# Nanobody edits against leucyl/phenylalanyl-tRNA--protein transferase

The nanobody covered a surface of bacterial leucyl/phenylalanyl-tRNA--protein transferase made up of a helix near the N-terminus, a central helix end and loop, a strand, and the last helix with its trailing tail. All structures and outcomes here came from computation, and none were measured.

Target sequence: MARKRSETLDPLLVLNAYAQGIFPMADEDGQIRWYAPDPRAILEHANLRVSRSLRSTIRKRRYEIRMDTSFEQVMRACGARSETWINEEFIQTYTLLHQSGHAHSVEAWQGKHMVGGLYGVTIGGAFMGESMFSTASDASKVCLVALVEHLQARGYTLHDTQFTTPHLLTLGVSEIPRSLYEQRLRHAIMLPCQWSD

Starting nanobody: QVQLQESGGGLVQAGGSLRLSCAASGSISGLIIMTWYRQAPGKQREWVATMLFLDLTYYASSVEGRFTLSRDNAKNTVYLQMNSLKPEDTAVYYCNLRVYGKNYWGQGTQVTVSS

Predicted complex (target, then binder):
Amino acid sequence: MARKRSETLDPLLVLNAYAQGIFPMADEDGQIRWYAPDPRAILEHANLRVSRSLRSTIRKRRYEIRMDTSFEQVMRACGARSETWINEEFIQTYTLLHQSGHAHSVEAWQGKHMVGGLYGVTIGGAFMGESMFSTASDASKVCLVALVEHLQARGYTLHDTQFTTPHLLTLGVSEIPRSLYEQRLRHAIMLPCQWSD
Amino acid sequence: QVQLQESGGGLVQAGGSLRLSCAASGSISGLIIMTWYRQAPGKQREWVATMLFLDLTYYASSVEGRFTLSRDNAKNTVYLQMNSLKPEDTAVYYCNLRVYGKNYWGQGTQVTVSS
């Protein structure tokens, strides 16, 4: 794993790091650590697995999907559940990235309640998925399907997930060598993709 | 609203040099992506060079070693220094700025390299 480079999360430093395949996480004592895994986890969109139950949930329109309406709340929800590396410093910095157009949220709502969501960082045609949460059945997965459809429609070419987990493997996430990830990242970040009109 | 103005194009002999400028209106944060593209008659627009976040630079293989990006933050301007120019570099050069989630394009500046 990459070594720590900064005690403070400067938005410009963070974006430069993502552009080079490096991302930050806070450890248990709040120290910022910088990572560049080998192998690197990605989601090839053609490999996204949508179970019958998930497809049914989507068809029934159990959740209303919104994008970018509650970015900070999504991060706080992710941090409150089990993402201890998401602290106040991360939330402040990534909110600035969001305001600059480099971070986005996808949210699942039931009425006035946000019951799932995900967020990630964007540079050009690359989307770096950071974290997701769910308080209702399949809500984060519905967000992920909506995200994939959106990224495809907007011409994004790289969907990074950093690390894999047994759960992410069931969704179609796979690993590639870091050198291949870096090559694809270089190509993706120069694309003039726009998240919205 | 951001507007971009390219300048510095012209006619030059092969082996010569030109410096293109892309000036942005208004105050621009460092959280930007500035890209030069070019388009020759009858061809698709091709990527030339990118400056990420006023720091990282990337170049197409056809221009690497000959073209250099630089910036002047006081003037909100990015420069493309083009050395050892070849007739194949003849094209209209466009700058693109990505900021606040949107793309802004200049109108282009013509570069013509004679043999």

Numbering is sequential along each chain, with no antibody scheme applied. At the start, binder CDR1 and CDR2 met the target helix spanning P11 to Q20, along with target H102 and I123. CDR3 reached target S100 and the tail around P192, while framework residues Y37 and W47 met target M190. Each step was made on, and compared with, the parent, meaning the best design up to that point.

## 1. Y100->F

Y100->F, in CDR3, ranked worse and was dropped. The tyrosine had shared a backbone hydrogen bond with target S100, whereas phenylalanine only grazed target Q99, S100 and G101. Since that bond did not involve the hydroxyl, removing the hydroxyl may have acted indirectly, by shifting the loop.

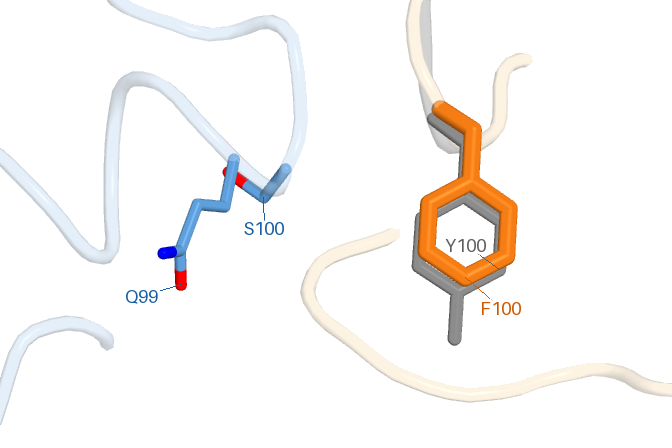
Y100->F beside target Q99 and S100, with the old side chain gray, the new one orange and target residues blue. The close-ups each come from a single predicted structure, whose polar contacts are dashed; only those that persist from model to model count as bonds in the text.

## 2. Y100->H

With Y100->H, the modelled interaction got much weaker. The complex could no longer be placed reliably, so the fate of the backbone bond to target S100 was unclear. A smaller, more polar ring may have supported the loop poorly. The parent was unchanged.

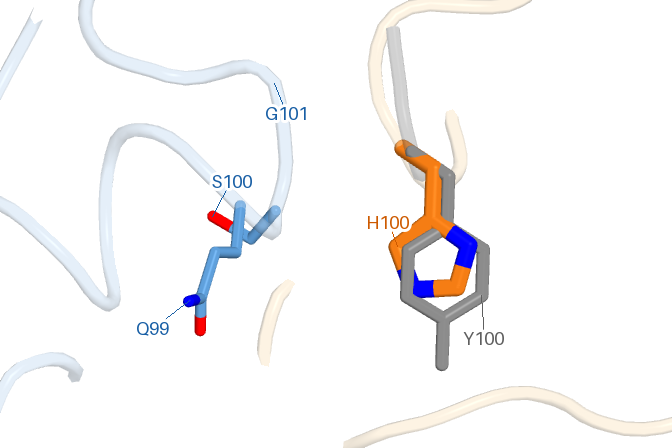
Y100->H with target Q99, S100 and G101.

## 3. G101->N

The CDR3 edit G101->N was predicted to be very harmful and was discarded. The binder's glycine had lain lightly against target S100, G101, Q194 and S196, and the variant had no dependable binding geometry. Glycine fits tight spaces and allows unusual backbone angles, either of which asparagine might have denied the loop.

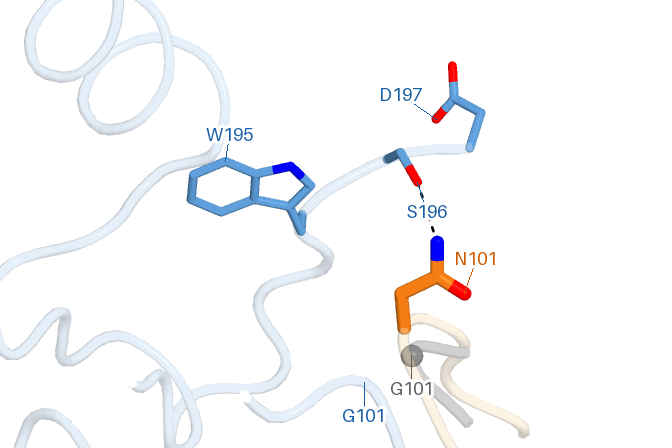
Binder G101->N near target G101, W195, S196 and D197.

## 4. L31->F/Y100->F

L31->F/Y100->F ranked better and became the parent. In CDR1, F31 kept the leucine's contacts with target P11, L12, L15 and S100, and its backbone hydrogen bond to target H102. F100 rested against target S100 without the old backbone bond, and binder F53 lost contact with target L12.

Because Y100->F alone had ranked worse, the gain probably came from F31, whose larger ring may have filled this mostly nonpolar patch more fully.

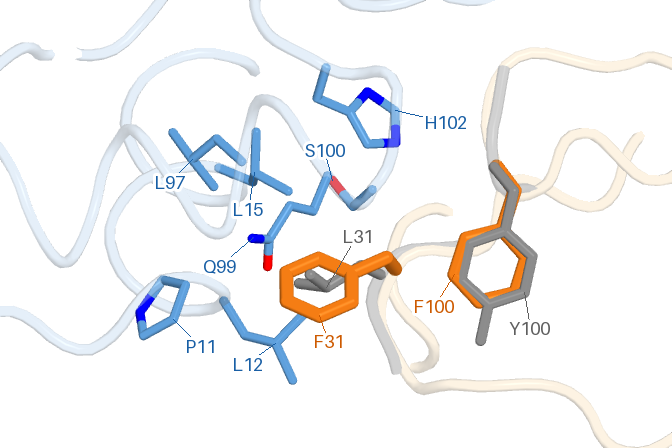
L31->F/Y100->F among target P11, L12, L15, L97, Q99, S100 and H102.

## 5. F31->W/L56->Y

F31->W/L56->Y was predicted to weaken binding greatly, and neither edit was kept. W31 additionally reached target L97 but lost the backbone bond to target H102. In CDR2, Y56 lay against target N16 where leucine had met Q20, and binder L52 left target I189. The bulkier rings may have displaced the loops, though their separate effects were unknown.

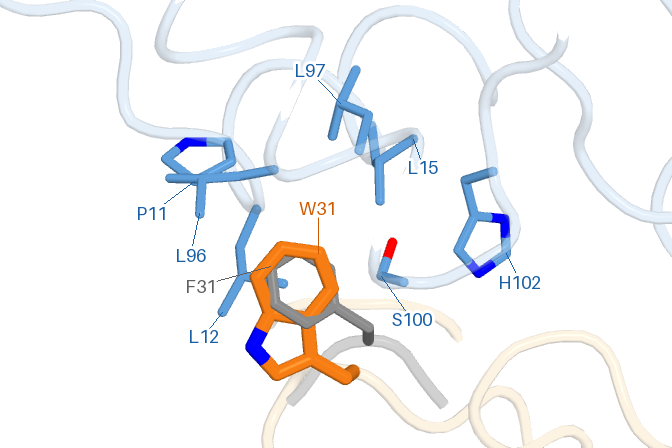
F31->W with target P11, L12, L15, L96, L97, S100 and H102.

## 6. L56->K/N96->R

The pair L56->K/N96->R ranked far worse, leaving the parent in place. L56 had leaned on target Q20, and N96, at the base of CDR3, had just brushed target P192. No trustworthy complex emerged. Both edits put long, positive side chains beside uncharged target residues, and either could have been responsible.

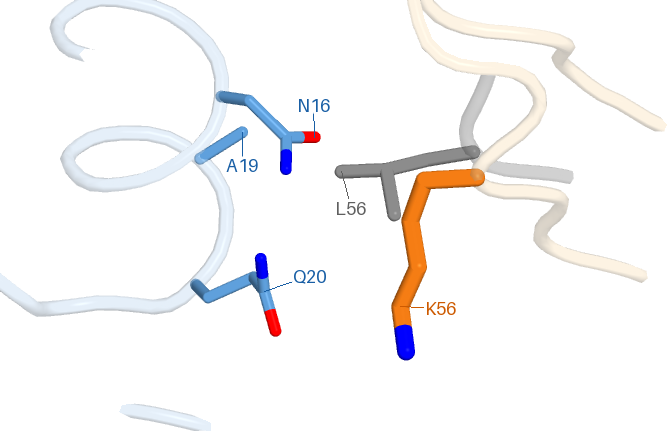
L56->K near target N16, A19 and Q20.

## 7. N96->Y

N96->Y made the modelled interaction much weaker and was not retained. Tyrosine settled against target P192, while binder T50 gained contact with target M190 and binder R98 with target Q194. However, binder N103 lost its packing against P192 and its backbone-mediated hydrogen bonds to P192 and Q194. The ring seemed to win its contact by crowding out a more useful neighbour.

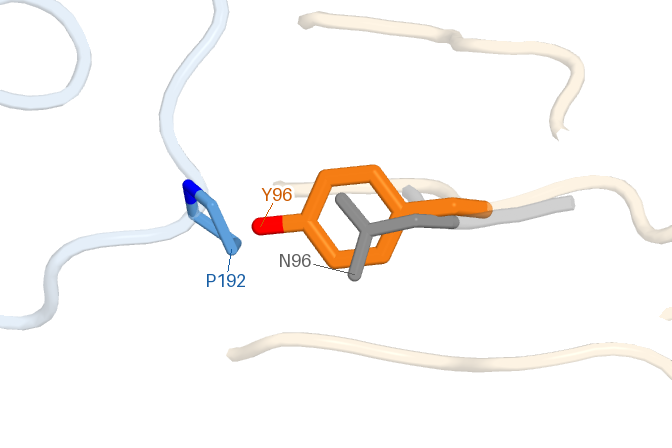
N96->Y beside target P192.

## 8. T35->M/F53->M

T35->M/F53->M was predicted to be strongly harmful and was set aside. T35 in CDR1 had only skimmed target M190, but F53 in CDR2 had nestled among target L15, N16, H102 and I123. The variant's placement was uncertain. Flexible methionine may have been a poor substitute for that flat ring, although crowding at position 35 could also have contributed.

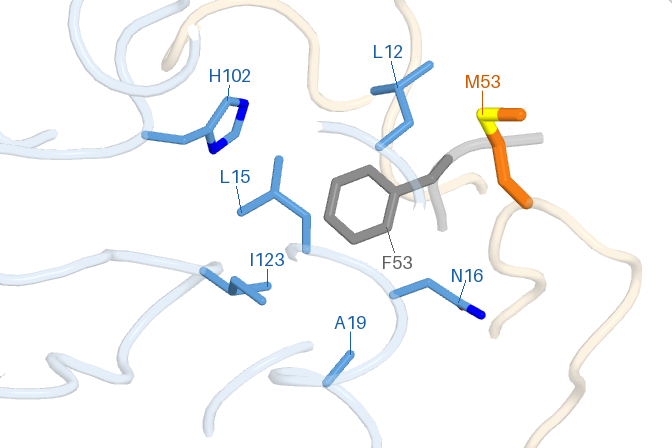
F53->M with target L12, L15, N16, A19, H102 and I123.

## 9. N103->T

The CDR3 edit N103->T ranked worse, so asparagine stayed. Threonine preserved the hydrogen bonds and packing with target Q194 but gave up both with target P192. Binder Y37 also lost its bond to the target M190 backbone, and binder W105 left P192, though binder T50 gained contact with M190. The shorter, branched side chain apparently could not replace the amide in reaching the tail's backbone.

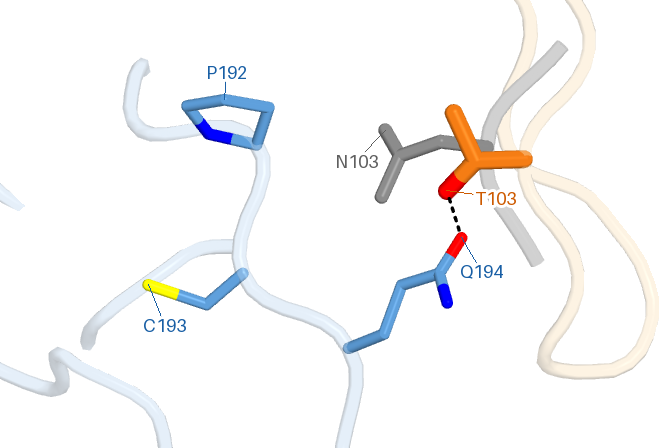
N103->T beside target P192, C193 and Q194.

## 10. F53->L/R98->I

For F53->L/R98->I, predicted binding was far weaker, and the parent stood. The edits removed the ring beside target L15, N16, H102 and I123, and a CDR3 arginine that lay against target P192 and hydrogen-bonded to the target L191 backbone. Without a credible model of the complex, this step could not tell the two losses apart.

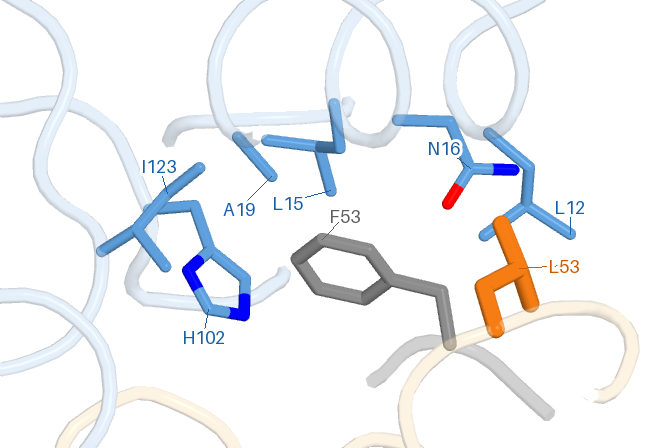
F53->L, laid onto the parent's pose, with target L12, L15, N16, A19, H102 and I123.

## 11. G101->S

G101->S ranked far worse and was abandoned. The binder's glycine had made only glancing contact with target S100, G101 and Q194, yet the serine variant found no reliable orientation on the target. Together with step 3, this suggested that even a small side chain disturbed the loop's shape or fit.

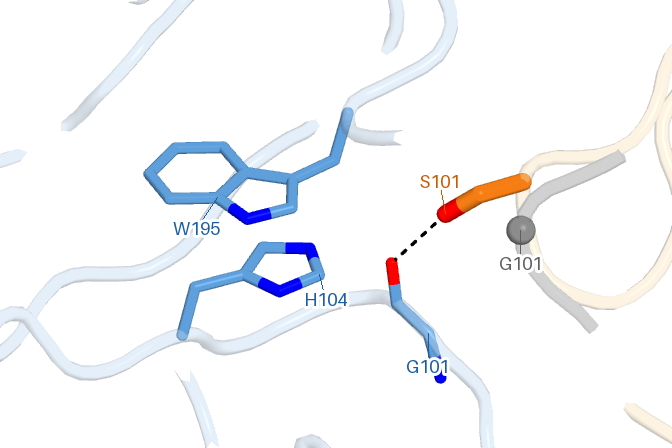
Binder G101->S near target G101, H104 and W195.

## 12. L52->F

L52->F, in CDR2, was predicted to strengthen binding and was carried forward. Leucine had contacted target I189, while phenylalanine spanned target I123, I189 and M190. Binder T50 also gained contact with M190, although binder Y58 left I189 and binder W105 left target P192. The broader ring likely covered more of this hydrophobic cluster.

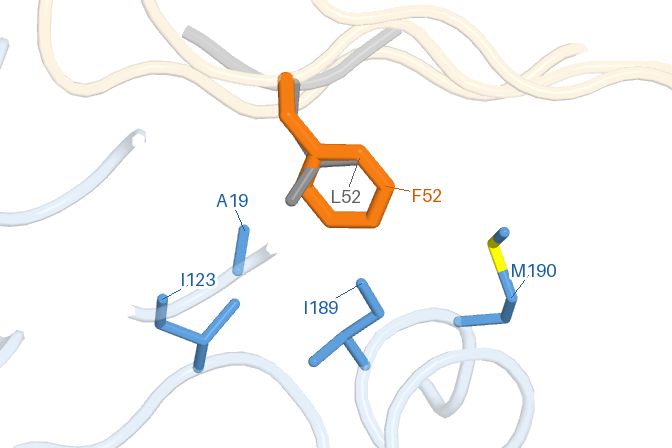
L52->F among target A19, I123, I189 and M190.

## 13. F53->K/L56->Q

The modelled interaction became far weaker with F53->K/L56->Q, which was not adopted. F53 had sat among target L15, N16, H102 and I123, with its backbone bonded to N16, and L56 had met target Q20. The variant's binding mode was unresolved. Burying lysine's charge beside leucine and isoleucine would plausibly be costly, but the glutamine's share was unknown.

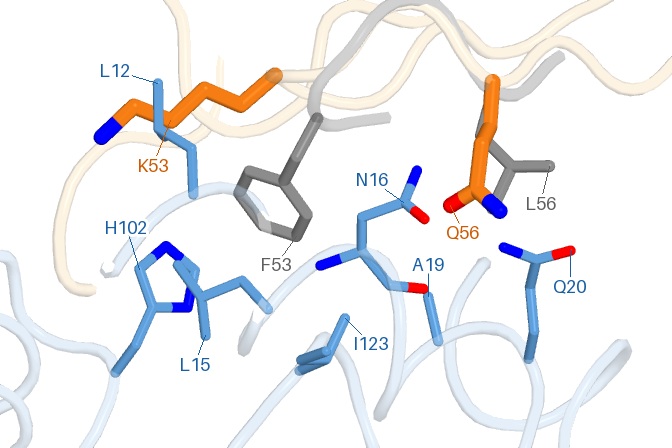
F53->K/L56->Q, laid onto the parent's pose, with target L12, L15, N16, A19, Q20, H102 and I123.

## 14. R98->K

R98->K was predicted to be harmful, and the parent kept its arginine. That residue had hydrogen-bonded to the backbone of target L191 and C193 and rested on P192, whereas lysine held only the C193 bond. Binder F31 lost its bond to target H102, and binder F53 left target H102 and I123. Binder L56 and W105 gained contact with target N16 and P192, respectively. Charge alone seemed unable to stand in for arginine's broad, flat end group.

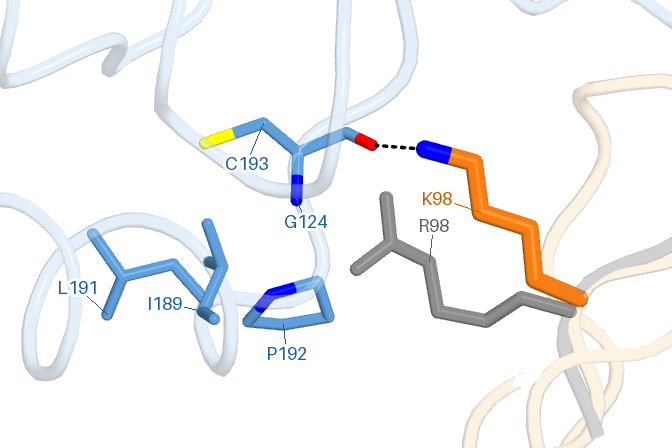
R98->K with target G124, I189, L191, P192 and C193.

## 15. G30->S/V99->N

G30->S/V99->N ranked better, and both edits entered the parent. Position 30 in CDR1 only grazed target L12 before and after, and position 99 in CDR3 had no consistent target contact in either form. Binder T50 lost contact with target M190. The contacts did not explain the gain, and neither edit could be credited alone.

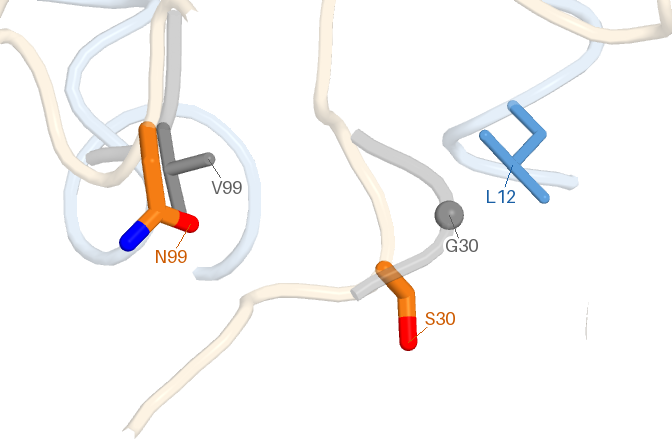
G30->S/V99->N, with target L12 drawn.

## 16. F53->D

F53->D was predicted to weaken binding severely and went no further. In this parent, the ring had contacted target L12, L15, N16, H102 and I123. The aspartate variant yielded no convincing complex, consistent with a short, charged side chain being unsuited to a largely hydrophobic site.

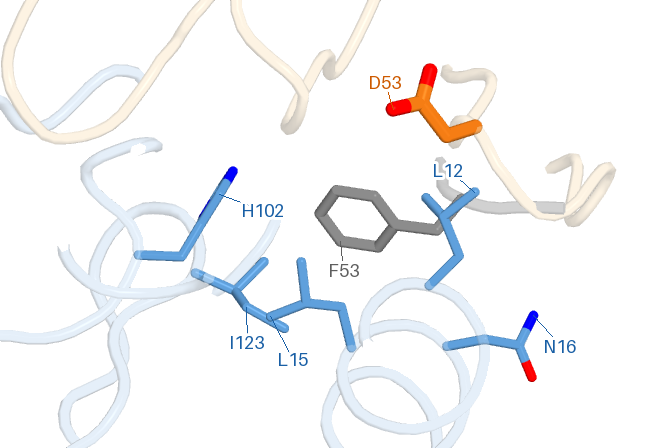
F53->D, laid onto the parent's pose, with target L12, L15, N16, H102 and I123.

## 17. F53->L

On its own, F53->L ranked far worse, and phenylalanine remained. Leucine kept the site nonpolar, yet the complex again could not be placed with confidence. Bridging target L12, L15 and N16 to H102 and I123 therefore seemed to require the ring's size or flatness. This edit might also have been enough to account for step 10.

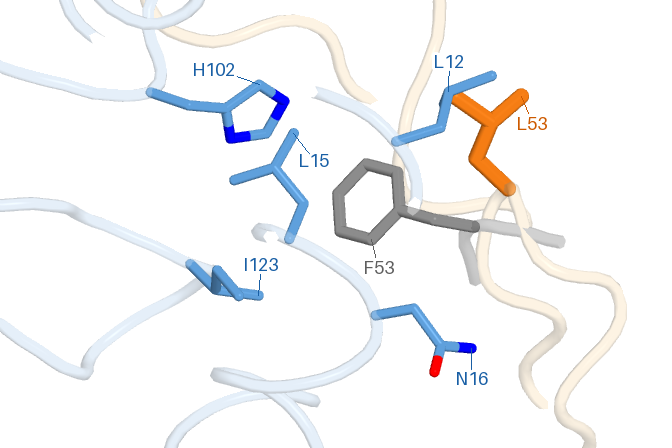
F53->L, laid onto the parent's pose, with target L12, L15, N16, H102 and I123.

## 18. R98->F

R98->F was predicted to be helpful and was kept. Arginine had bonded to the backbone of target I189 and L191 and lain against P192, while phenylalanine met target H102 instead. Binder Y37 gained contact with P192, binder Y58 regained I189, and binder N103 added a bond to the target C193 backbone. Binder F52 and Y58 both left target M190.

The ring may have offered a broad, flat group, which lysine lacked, without the cost of burying a charge.

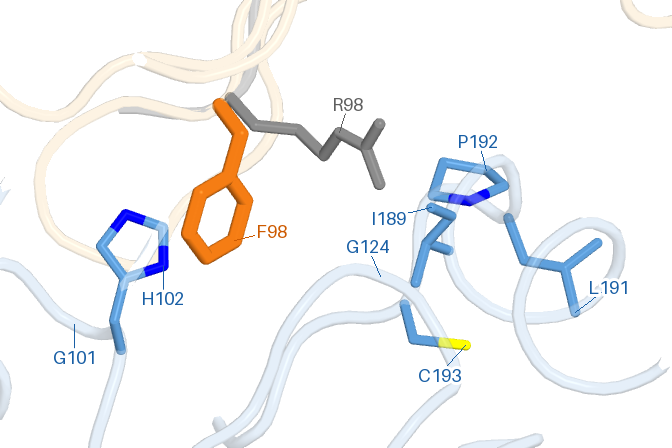
R98->F among target G101, H102, G124, I189, L191, P192 and C193.

## The final design

The best design came from step 18 and carried G30->S/L31->F/L52->F/R98->F/V99->N/Y100->F. It ranked far better than the start, and its interface was predicted with confidence.

Final nanobody: QVQLQESGGGLVQAGGSLRLSCAASGSISSFIIMTWYRQAPGKQREWVATMFFLDLTYYASSVEGRFTLSRDNAKNTVYLQMNSLKPEDTAVYYCNLFNFGKNYWGQGTQVTVSS

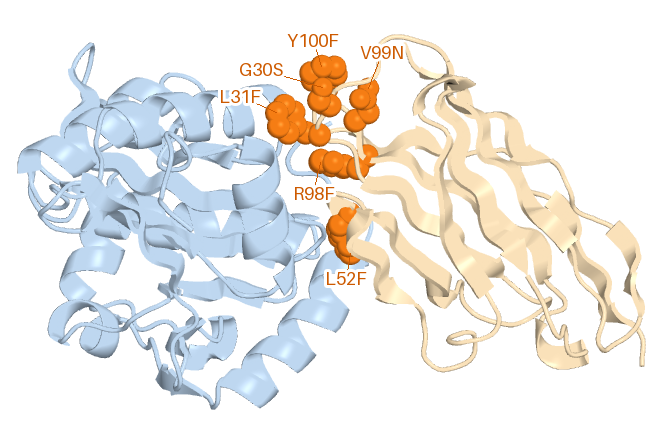
The whole final complex, with the target pale blue, the binder pale orange and the side chains that differ from the start as orange spheres.

## What this target wants from a binder

The predictions favored phenylalanines across the target's largely nonpolar surface: binder F31 against target P11, L12 and L15, binder F52 against target I123 and I189, and binder F53 between the N-terminal helix and target H102 and I123. At binder position 98, phenylalanine beside target H102 outranked arginine, which outranked lysine.

Along the target's tail, they favored binder N103, whose hydrogen bonds reached the backbone from P192 to Q194. Framework Y37 and W47 held target M190 in the final model. Glycine was preferred at binder position 101, and S30 and N99 helped as a pair for unclear reasons.

The predictions argued against non-aromatic residues at binder position 53, any added side chain at 101, histidine at 100 and a bulky ring at 96. Phenylalanine at 100 was carried along with F31 but was unfavorable alone. Tryptophan at 31, methionine at 35, isoleucine at 98, arginine at 96 and replacements of L56 appeared only in poorly ranked pairs, so their individual effects remained uncertain.